Engineer: The starting design is an antibody Fv against a BolA family transcriptional regulator from Gammaproteobacteria.

Target: MRPNELKSLLETAFPGARIEVASPDDVHFQAVVVAETFAGQATLARHRMVYAALGKRMGGEVHALSLRTLTPAEAEGG

Starting design: VH: EVKLVESGGGLVKPGGSLKLSCAASGFSFSSHSMSWVRQTADKRLEWVASILRLGYTLYSGSVKGRFTISRDIARNILYLQMSSLRSEDTAMYYCARDAFFGWYFDHWGQGTLVTVSS VL: DVVVTQTPLSLPVSLGDQASISCRSSEVFDDYYDFASLEWYLQKPGQSPKLLIYKVSNRAPGVPDRFSGSGSGTDFTLKISRVEAEDLGVYYCFDRTSVPYKFGGGTKLEIK

Folding the sequences together gives this model.
Amino acid sequence: MRPNELKSLLETAFPGARIEVASPDDVHFQAVVVAETFAGQATLARHRMVYAALGKRMGGEVHALSLRTLTPAEAEGG
Amino acid sequence: EVKLVESGGGLVKPGGSLKLSCAASGFSFSSHSMSWVRQTADKRLEWVASILRLGYTLYSGSVKGRFTISRDIARNILYLQMSSLRSEDTAMYYCARDAFFGWYFDHWGQGTLVTVSS
Amino acid sequence: DVVVTQTPLSLPVSLGDQASISCRSSEVFDDYYDFASLEWYLQKPGQSPKLLIYKVSNRAPGVPDRFSGSGSGTDFTLKISRVEAEDLGVYYCFDRTSVPYKFGGGTKLEIK
């Protein structure tokens, strides 16, 4: 999986979200997802929303994913 | 060699303002998230604020609305603008860098002391 | 907010002893796809903190293999298999899973 592919998948799953993806090797990823839909959700629930959006790709094409899931109120600027 | 050097600490009265600086060398802020972490006299560590690679800012609840983290990428200087200071803000303020690929502090400065006292 | 509880507050040891430090977070981590963002730092007297362990169990570069981190869920442990004089100082765990990020209260490792 290329970083830009993962970014595009997340943008489709979280319309209007701000998304940053980095990977040194196209199998280990870091993603920052800033989305209003995370408001009122605990971090575990937010991460599960991201995993659900990736579906079968988790554990396969996306071997490891470190997440930072934030609301616009939690992450200012950009 | 990575270096982080904090400055701008000092004595200030409650309700006052102070601006801290962290001069960084050996890397670019465009590649690394940066944070301020403070240590009180009882040796407790508290995360204060972070600025991510793309410029998003995060704040602890105790400082949100009073402190502003910012950076000058061209000069490689991180700032902490502190206002409405309280005695509870008295601490040694450290600048810390996150690793390039990772969220963990791989380098810390020496700290600069802020004392908020009448 | 997340509460991070570190125990013990003080850990007196003899050189060569095994030492164990606990960190408990009030927030449960799901480690199936996303390993907990729990770090360990050592602050020696008169110095800034230094990274020992990141993401629960990964040693930072240059950290001896006598240091090991483990844990899942809410409970995490730093172990030192044989304490040396250079290991003395205050140990902090740091949980950055959720904003606001939280340090543990610290554990002072000191000679009996």
């Amino acid at each position: 999986m290329r970083p830009n592919e993962l970014k595009s998948l997340l943008e489709t799953a979280f319309p209007g979200a701000r998304i940053e993806v980095a990977s040194p090797d196209d199998v280990h990823f870091q993603a920052v997802v800033v989305a209003e839909t995370f408001a009122g959700q605990a971090t575990l629930a937010r991460h599960r929303m991201v995993y659900a959006a990736l579906g079968k790709r988790m554990g396969g094409e996306v071997h490891a994913l470190s997440l930072r899931t934030l609301t616009p109120a939690e992450a200012e600027g950009g | 060699e990575v270096k982080l050097v904090e400055s701008g600490g000092g004595l200030v009265k409650p309700g006052g303002s102070l601006k801290l600086s962290c001069a960084a060398s050996g890397f670019s802020f465009s590649s690394h998230s940066m944070s301020w972490v403070r240590q009180t006299a009882d040796k407790r560590l508290e995360w204060v604020a972070s600025i991510l690679r793309l410029g998003y800012t995060l704040y602890s609840g105790s400082v949100k609305g009073r402190f502003t983290i910012s950076r000058d990428i061209a000069r490689n200087i991180l700032y902490l603008q502190m206002s409405s200071l309280r005695s509870e803000d008295t601490a040694m303020y450290y600048c810390a860098r996150d690793a390039f690929f990772g969220w963990y502090f791989d380098h810390w400065g020496q700290g600069t002391l802020v004392t908020v006292s009448s | 907010d997340v509460v991070v509880t570190q125990t013990p507050l003080s850990l007196p040891v003899s050189l060569g002893d095994q030492a164990s430090i606990s960190c408990r977070s009030s927030e449960v981590f799901d480690d199936y796809y996303d390993f907990a963002s729990l770090e360990w730092y050592l602050q020696k007297p008169g110095q800034s903190p230094k990274l020992l362990i990141y993401k629960v169990s990964n040693r930072a570069p240059g950290v001896p293999d006598r240091f090991s981190g483990s844990g899942s869920g809410t409970d995490f442990t730093l172990k030192i298999s044989r304490v040396e004089a250079e290991d003395l100082g205050v140990y902090y765990c740091f949980d950055r899973t959720s904003v606001p990020y939280k340090f543990g209260g610290g554990t002072k490792l000191e000679i009996k």

How does it sit?

Analyst: Every structure and binding outcome here is a computed prediction, not a measurement. H: and L: mark the antibody's heavy and light chains, each numbered sequentially, and unprefixed residues are the target's.

CDR-H2 covers strand residues R18, E20 and V34 and the tail from A75 to G78. CDR-H3 lies across P24, Q30 and the strand from S66 to R68. The light chain meets the helix carrying T43, L44, R48 and Y51.

Engineer: H:L54 rests against E20, and L:K55 hydrogen-bonds to S66. What happens with H:L54S and L:K55L?

Analyst: Predicted affinity decreases sharply, and the antibody has no reliable placement. Serine offers less surface and leucine cannot make lysine's hydrogen bond, so either could be responsible.

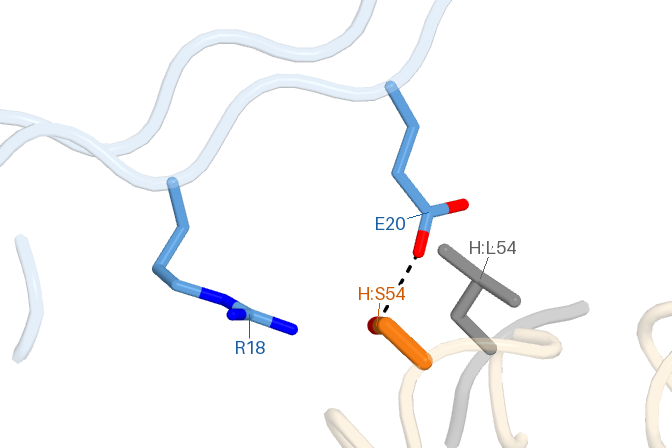
H:L54S near R18 and E20, with the old side chain gray, the new one orange and target residues blue. Throughout, dashed lines are the polar contacts of just the one model drawn; only those that persist from model to model count as bonds in the text.

Engineer: H:Y59 leans on E76, while L:R96 sits near the similarly charged R68. How does a mutant with H:Y59G and L:R96K fare?

Analyst: It is computed to be unfavorable. Glycine loses the E76 contact, and lysine keeps the like-charge pairing. The backbone bond from H:T57 to E76 and the salt bridge from H:R53 to E20 also go, suggesting a loosened CDR-H2.

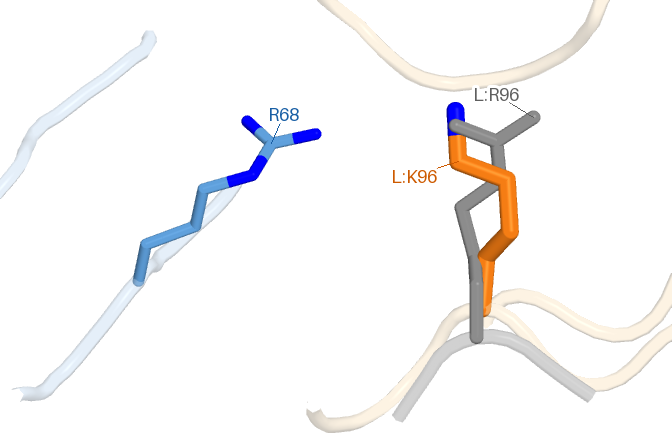
L:R96K beside R68, with the old binder laid onto the new pose.

Engineer: H:R53 forms a salt bridge with E20, and L:D30 forms one with R48 while touching L44. What about H:R53G with L:D30R?

Analyst: This pair is computed to be strongly unfavorable, leaving the binding mode uncertain. Both charge pairs are removed, and the new arginine may repel R48.

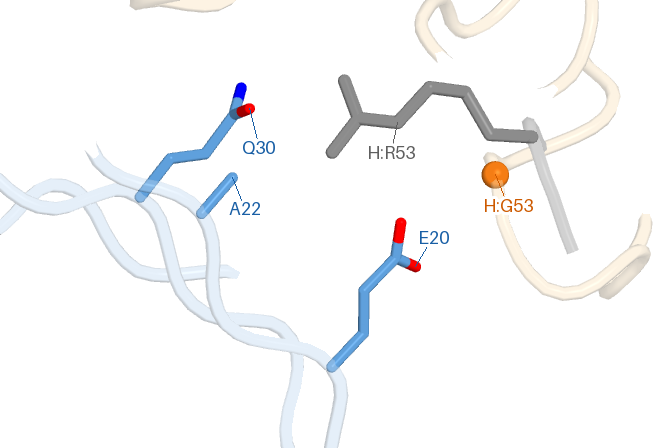
H:R53G with E20, A22 and Q30.

Engineer: H:Y56 hydrogen-bonds to R18 and nestles among R18, V34, A75, G77 and G78. L:D34 only grazes S66. Suppose they change through H:Y56E and L:D34G?

Analyst: Predicted affinity decreases greatly, and no dependable complex emerges. Glutamate could in principle pair with R18, but it probably cannot replace a broad ring against valine and the tail. The glycine may contribute too.

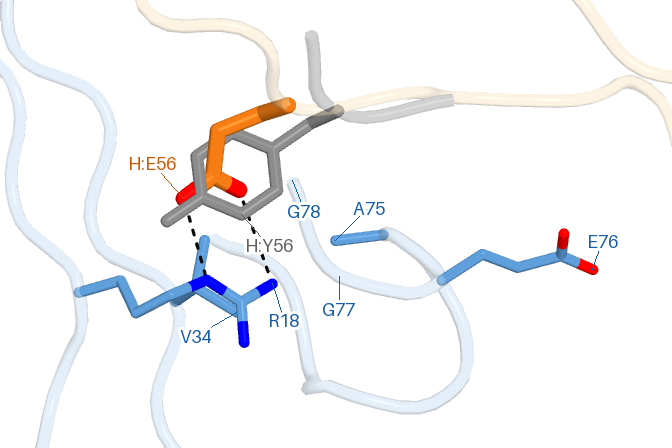
H:Y56E among R18, V34 and the tail from A75 to G78.

Engineer: In CDR-H3, H:F101 contacts P24, F29 and Q30, H:G102 brushes Q30, and H:W103 covers Q30 and S66 to R68. What do H:F101Q, H:G102N and H:W103I do?

Analyst: Together they are computed to be highly unfavorable, with no trustworthy docking. Losing both rings and a flexible glycine plausibly reshapes the loop.

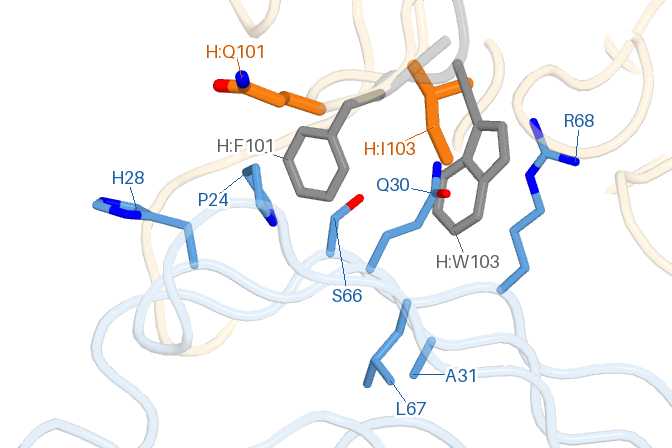
H:W103I and H:F101Q near P24, H28, Q30 and S66 to R68.

Engineer: Take H:Y56F, L:Y33F and L:T97V. H:Y56 has its R18 bond and tail contacts, L:Y33 lies against Y51 and M58, and L:T97 skims T43.

Analyst: Predicted affinity is essentially unchanged. Both phenylalanines keep most of the tyrosines' packing, suggesting that the rings matter more than the hydroxyls. Valine gains packing and a backbone bond with T43, while the R18 hydrogen bond and the L:D30 salt bridge disappear. The starting design remains the running best.

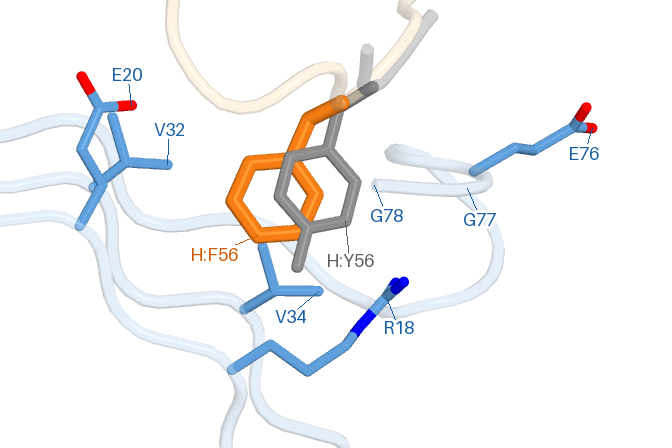
H:Y56F near R18, V34, G77 and G78.

Engineer: What about L:D34F with L:R96K, changing the residue at the edge of S66 and the one beside R68?

Analyst: The mutant is computed to be neutral. Phenylalanine reaches H47, but the L:D30 salt bridge is lost, perhaps offsetting that. Lysine still faces R68. Its tolerance here hints that H:Y59G was the costlier part of the earlier pairing.

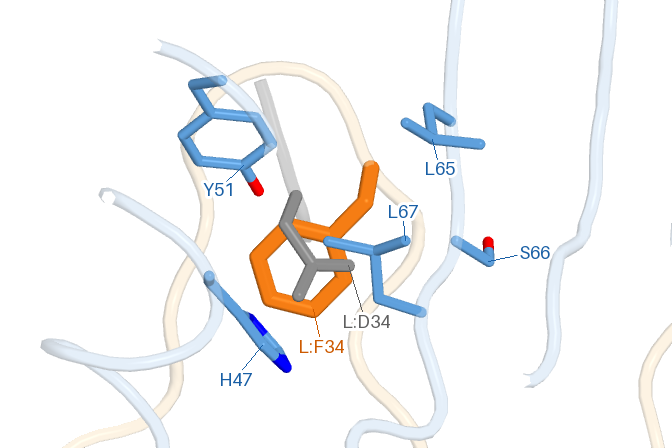
L:D34F near H47, Y51 and L65 to L67.

Engineer: H:L52 lightly touches V32 and R68, and H:W103 spans Q30 and S66 to R68. How do H:L52D and H:W103H compare?

Analyst: A large decrease in predicted affinity follows, and the antibody finds no convincing position. A charge beside V32 may be costly, as may a smaller, polar ring over the strands.

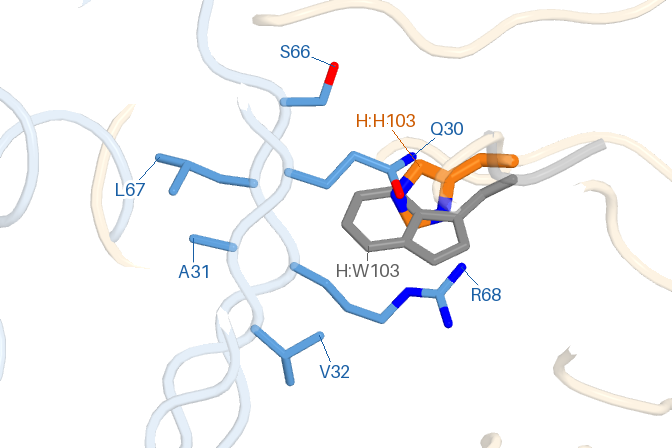
H:W103H near Q30, V32 and S66 to R68, with the variant laid onto the earlier design's pose.

Engineer: Next are H:W103F, at that same strand site, and L:Y32E and L:F35N, where neither ring has a consistent target partner.

Analyst: Predicted affinity increases, and this mutant becomes the running best. H:F103 retains Q30, S66 and R68 and adds V32. L:E32 forms a salt bridge with R48 and rests on Y51, while L:N35 hydrogen-bonds to Y51 and the backbone of L65 and L67. Neighboring L:D31 now bonds to H47 and Y51.

CDR-L1 seems to have traded unused rings for well-matched polar groups, though no single replacement can take the credit.

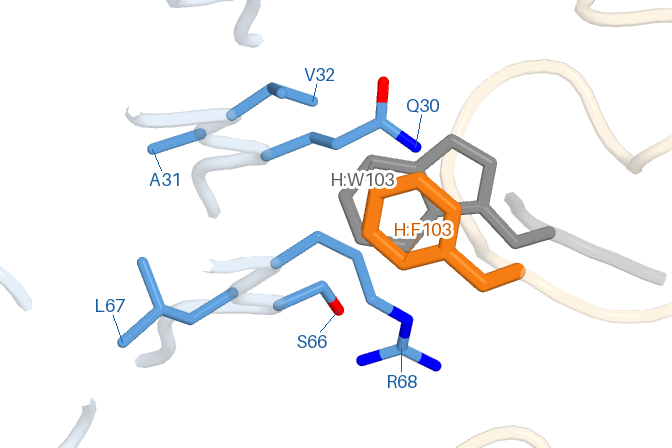
H:W103F against Q30, V32 and S66 to R68.

Engineer: On that design, H:Y56 meets R18, G77 and G78, and H:F101 meets S23, P24 and H28 to Q30. L:D31 touches L44 besides bonding to H47 and Y51. What of H:Y56S, H:F101L and L:D31R?

Analyst: Predicted affinity decreases steeply. Serine makes only glancing contacts, arginine disengages, and the salt bridges to E20 and R48 vanish. Leucine still reaches P24 and Q30, so the lost H:Y56 ring and the reversed charge near R48 look likelier causes.

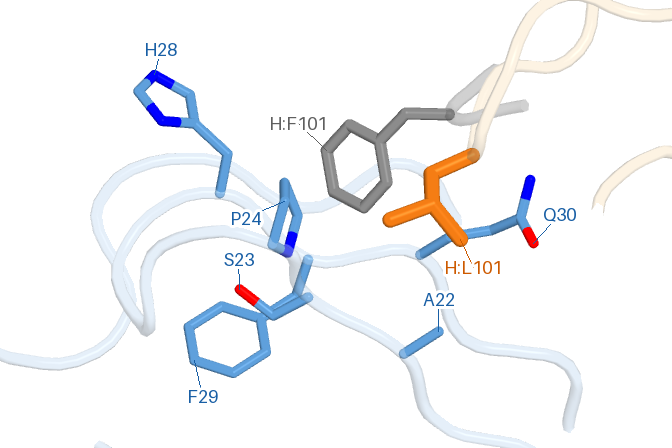
H:F101L beside A22 to P24 and H28 to Q30.

Engineer: H:G55 just reaches E76 and G78, and the backbone of L:D30 bonds to R48. Do H:G55R and L:D30Q change anything?

Analyst: They are computed to be unfavorable. Arginine remains peripheral and makes no salt bridge with E76, while glutamine drops out of contact. The E20 salt bridge also goes. Lost glycine flexibility or lost negative charge near R48 might explain the result.

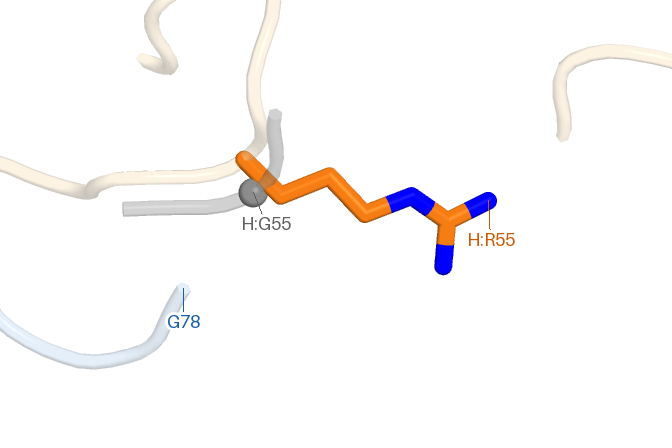
H:G55R near G78.

Engineer: Consider H:F101P and L:Y33F. The first ring lies over S23, P24 and H28 to Q30, the second against Y51 and M58.

Analyst: This combination is computed to be favorable, and both replacements enter the running best. Proline keeps P24, H28 and Q30 contacts, with backbone hydrogen bonds to Q30 and S66. Adjacent H:F100 gains A22 and S23, and L:F33 keeps the tyrosine's partners. Proline may hold CDR-H3 in a shape that fits the strands.

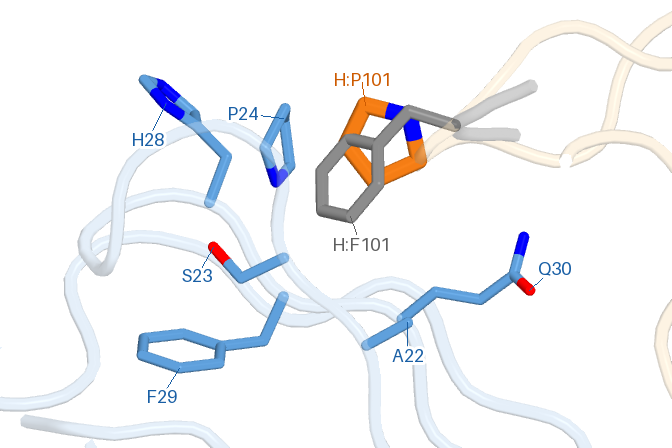
H:F101P beside A22 to P24 and H28 to Q30.

Engineer: H:L54 still touches E20, and L:F33 touches Y51 and M58. What comes of H:L54K with L:F33Y?

Analyst: Predicted affinity holds about level, so neither is kept. Lysine lies against E20 without forming a salt bridge, and H:R53 loses its own. Tyrosine makes the same contacts as phenylalanine, so either ring appears to serve.

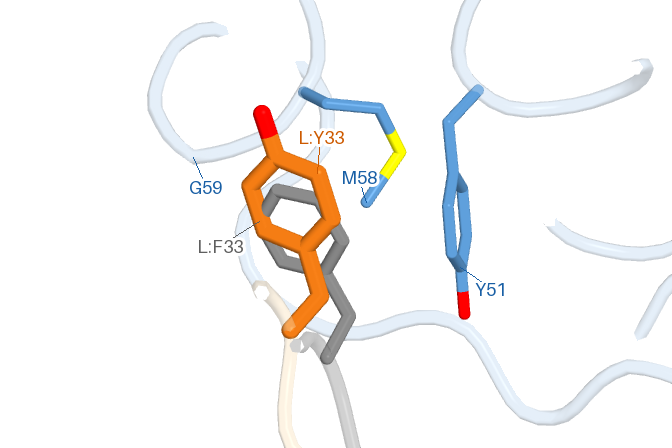
L:F33Y near Y51, M58 and G59.

Engineer: H:F100 covers A22, S23, P24 and Q30, and L:R96 presses against R68 despite their matching charges. How about H:F100T and L:R96L?

Analyst: Here predicted affinity decreases. Leucine removes the like-charge pairing and makes a backbone bond to R68, but threonine hardly reaches the patch the ring covered. H:P101 also loses its bond to Q30. The lost aromatic surface probably outweighs any electrostatic relief.

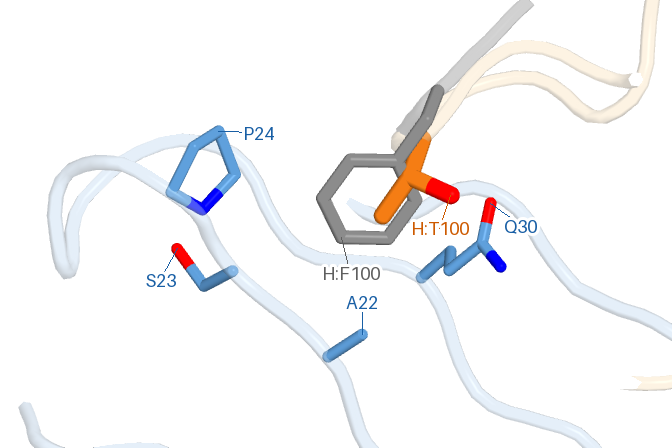
H:F100T near A22, S23, P24 and Q30.

Engineer: In CDR-H2, H:L52 sits on V32, H:Y56 on R18, V34 and the tail, and H:Y59 on E76. What follows from H:L52K, H:Y56T and H:Y59N?

Analyst: The set is computed to be very unfavorable, and its placement cannot be trusted. It removes both rings and puts a charge by V32, likely undoing much of this loop's packing.

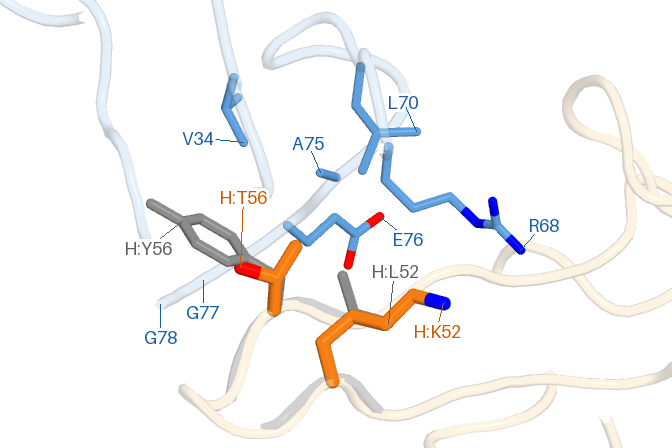
H:Y56T and H:L52K near V34, R68, L70 and A75 to G78, with the variant laid onto the earlier design's pose.

Engineer: H:T57 bonds backbone to backbone with E76, and L:F33 bridges Y51 and M58. And H:T57A with L:F33T?

Analyst: The prediction is a decrease in affinity. Alanine preserves the backbone bond, which needs no particular side chain. L:T33 keeps Y51 but misses M58, and L:D31 loses its bond to H47, so the missing ring is the likelier cause.

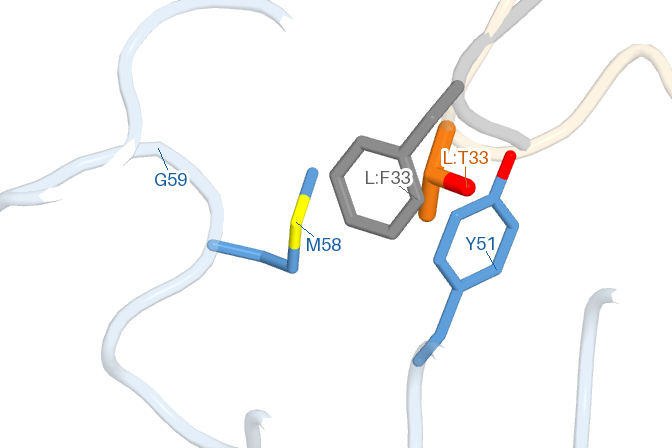
L:F33T near Y51, M58 and G59.

Engineer: H:F29, in CDR-H1, has no lasting target contact. What if H:F29L accompanies L:F33Y, at the Y51 and M58 site?

Analyst: No appreciable change in affinity is predicted, and the running best stands. Leucine stays off the target, and tyrosine keeps both partners. The E20 salt bridge is again lost without evident cost. Since restoring tyrosine seems harmless in both mutants, H:F101P probably drove the earlier gain, though it never appears alone.

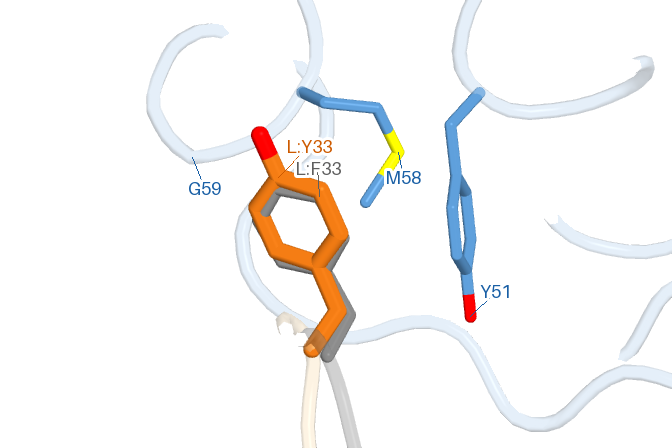
L:F33Y alongside Y51, M58 and G59.

Engineer: With H:L52 against V32 and H:Y59 against E76, what do H:L52H and H:Y59H give?

Analyst: They are computed to be markedly unfavorable. H:H52 keeps V32 and adds a hydrogen bond to Q30, but H:H59 leaves E76, H:L58 leaves L70, and H:R53 leaves E20. The new bond apparently cannot compensate for disturbed packing along CDR-H2.

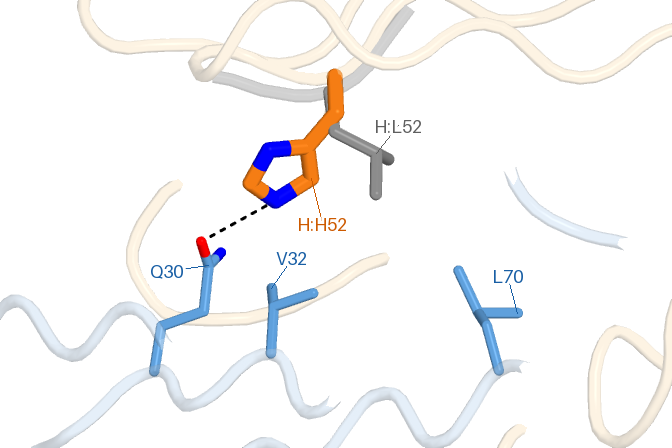
H:L52H near Q30, V32 and L70.

Engineer: Which design comes out best overall?

Analyst: The one carrying H:F101P, H:W103F, L:Y32E, L:Y33F and L:F35N. Its predicted affinity is far above the starting design's, and its interface is modelled with confidence.

Final design: VH: EVKLVESGGGLVKPGGSLKLSCAASGFSFSSHSMSWVRQTADKRLEWVASILRLGYTLYSGSVKGRFTISRDIARNILYLQMSSLRSEDTAMYYCARDAFPGFYFDHWGQGTLVTVSS VL: DVVVTQTPLSLPVSLGDQASISCRSSEVFDDEFDNASLEWYLQKPGQSPKLLIYKVSNRAPGVPDRFSGSGSGTDFTLKISRVEAEDLGVYYCFDRTSVPYKFGGGTKLEIK

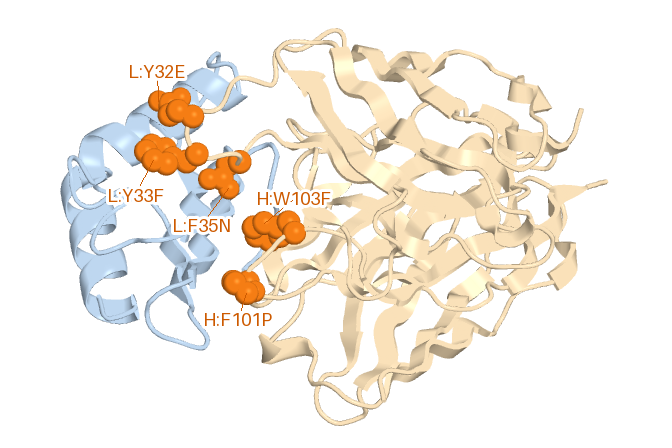
The final complex, with the target pale blue, the binder pale orange and side chains that differ from the start as orange spheres.

Engineer: So what does this target want from a binder?

Analyst: Mostly inferring from combined replacements, the predictions favor rings at H:56 against R18, V34 and the tail, at H:100 over A22 to P24, and at L:33 against Y51 and M58. Tyrosine and phenylalanine both suit H:56 and L:33. CDR-H2 does best with H:L52 by V32 and H:Y59 by E76. Across the strands, the favored arrangement is H:P101, making backbone bonds to Q30 and S66, with H:F103 nearby.

Along the helix, the predictions favor acidic and polar residues: L:D31 for H47 and Y51, L:E32 for R48, and L:N35 for Y51 and the neighboring strand's backbone. They argue against positive charge at L:30 or L:31, charged or polar residues at H:52, and small or polar substitutes for the contacting rings. The E20 salt bridge appears less important than keeping that packing intact.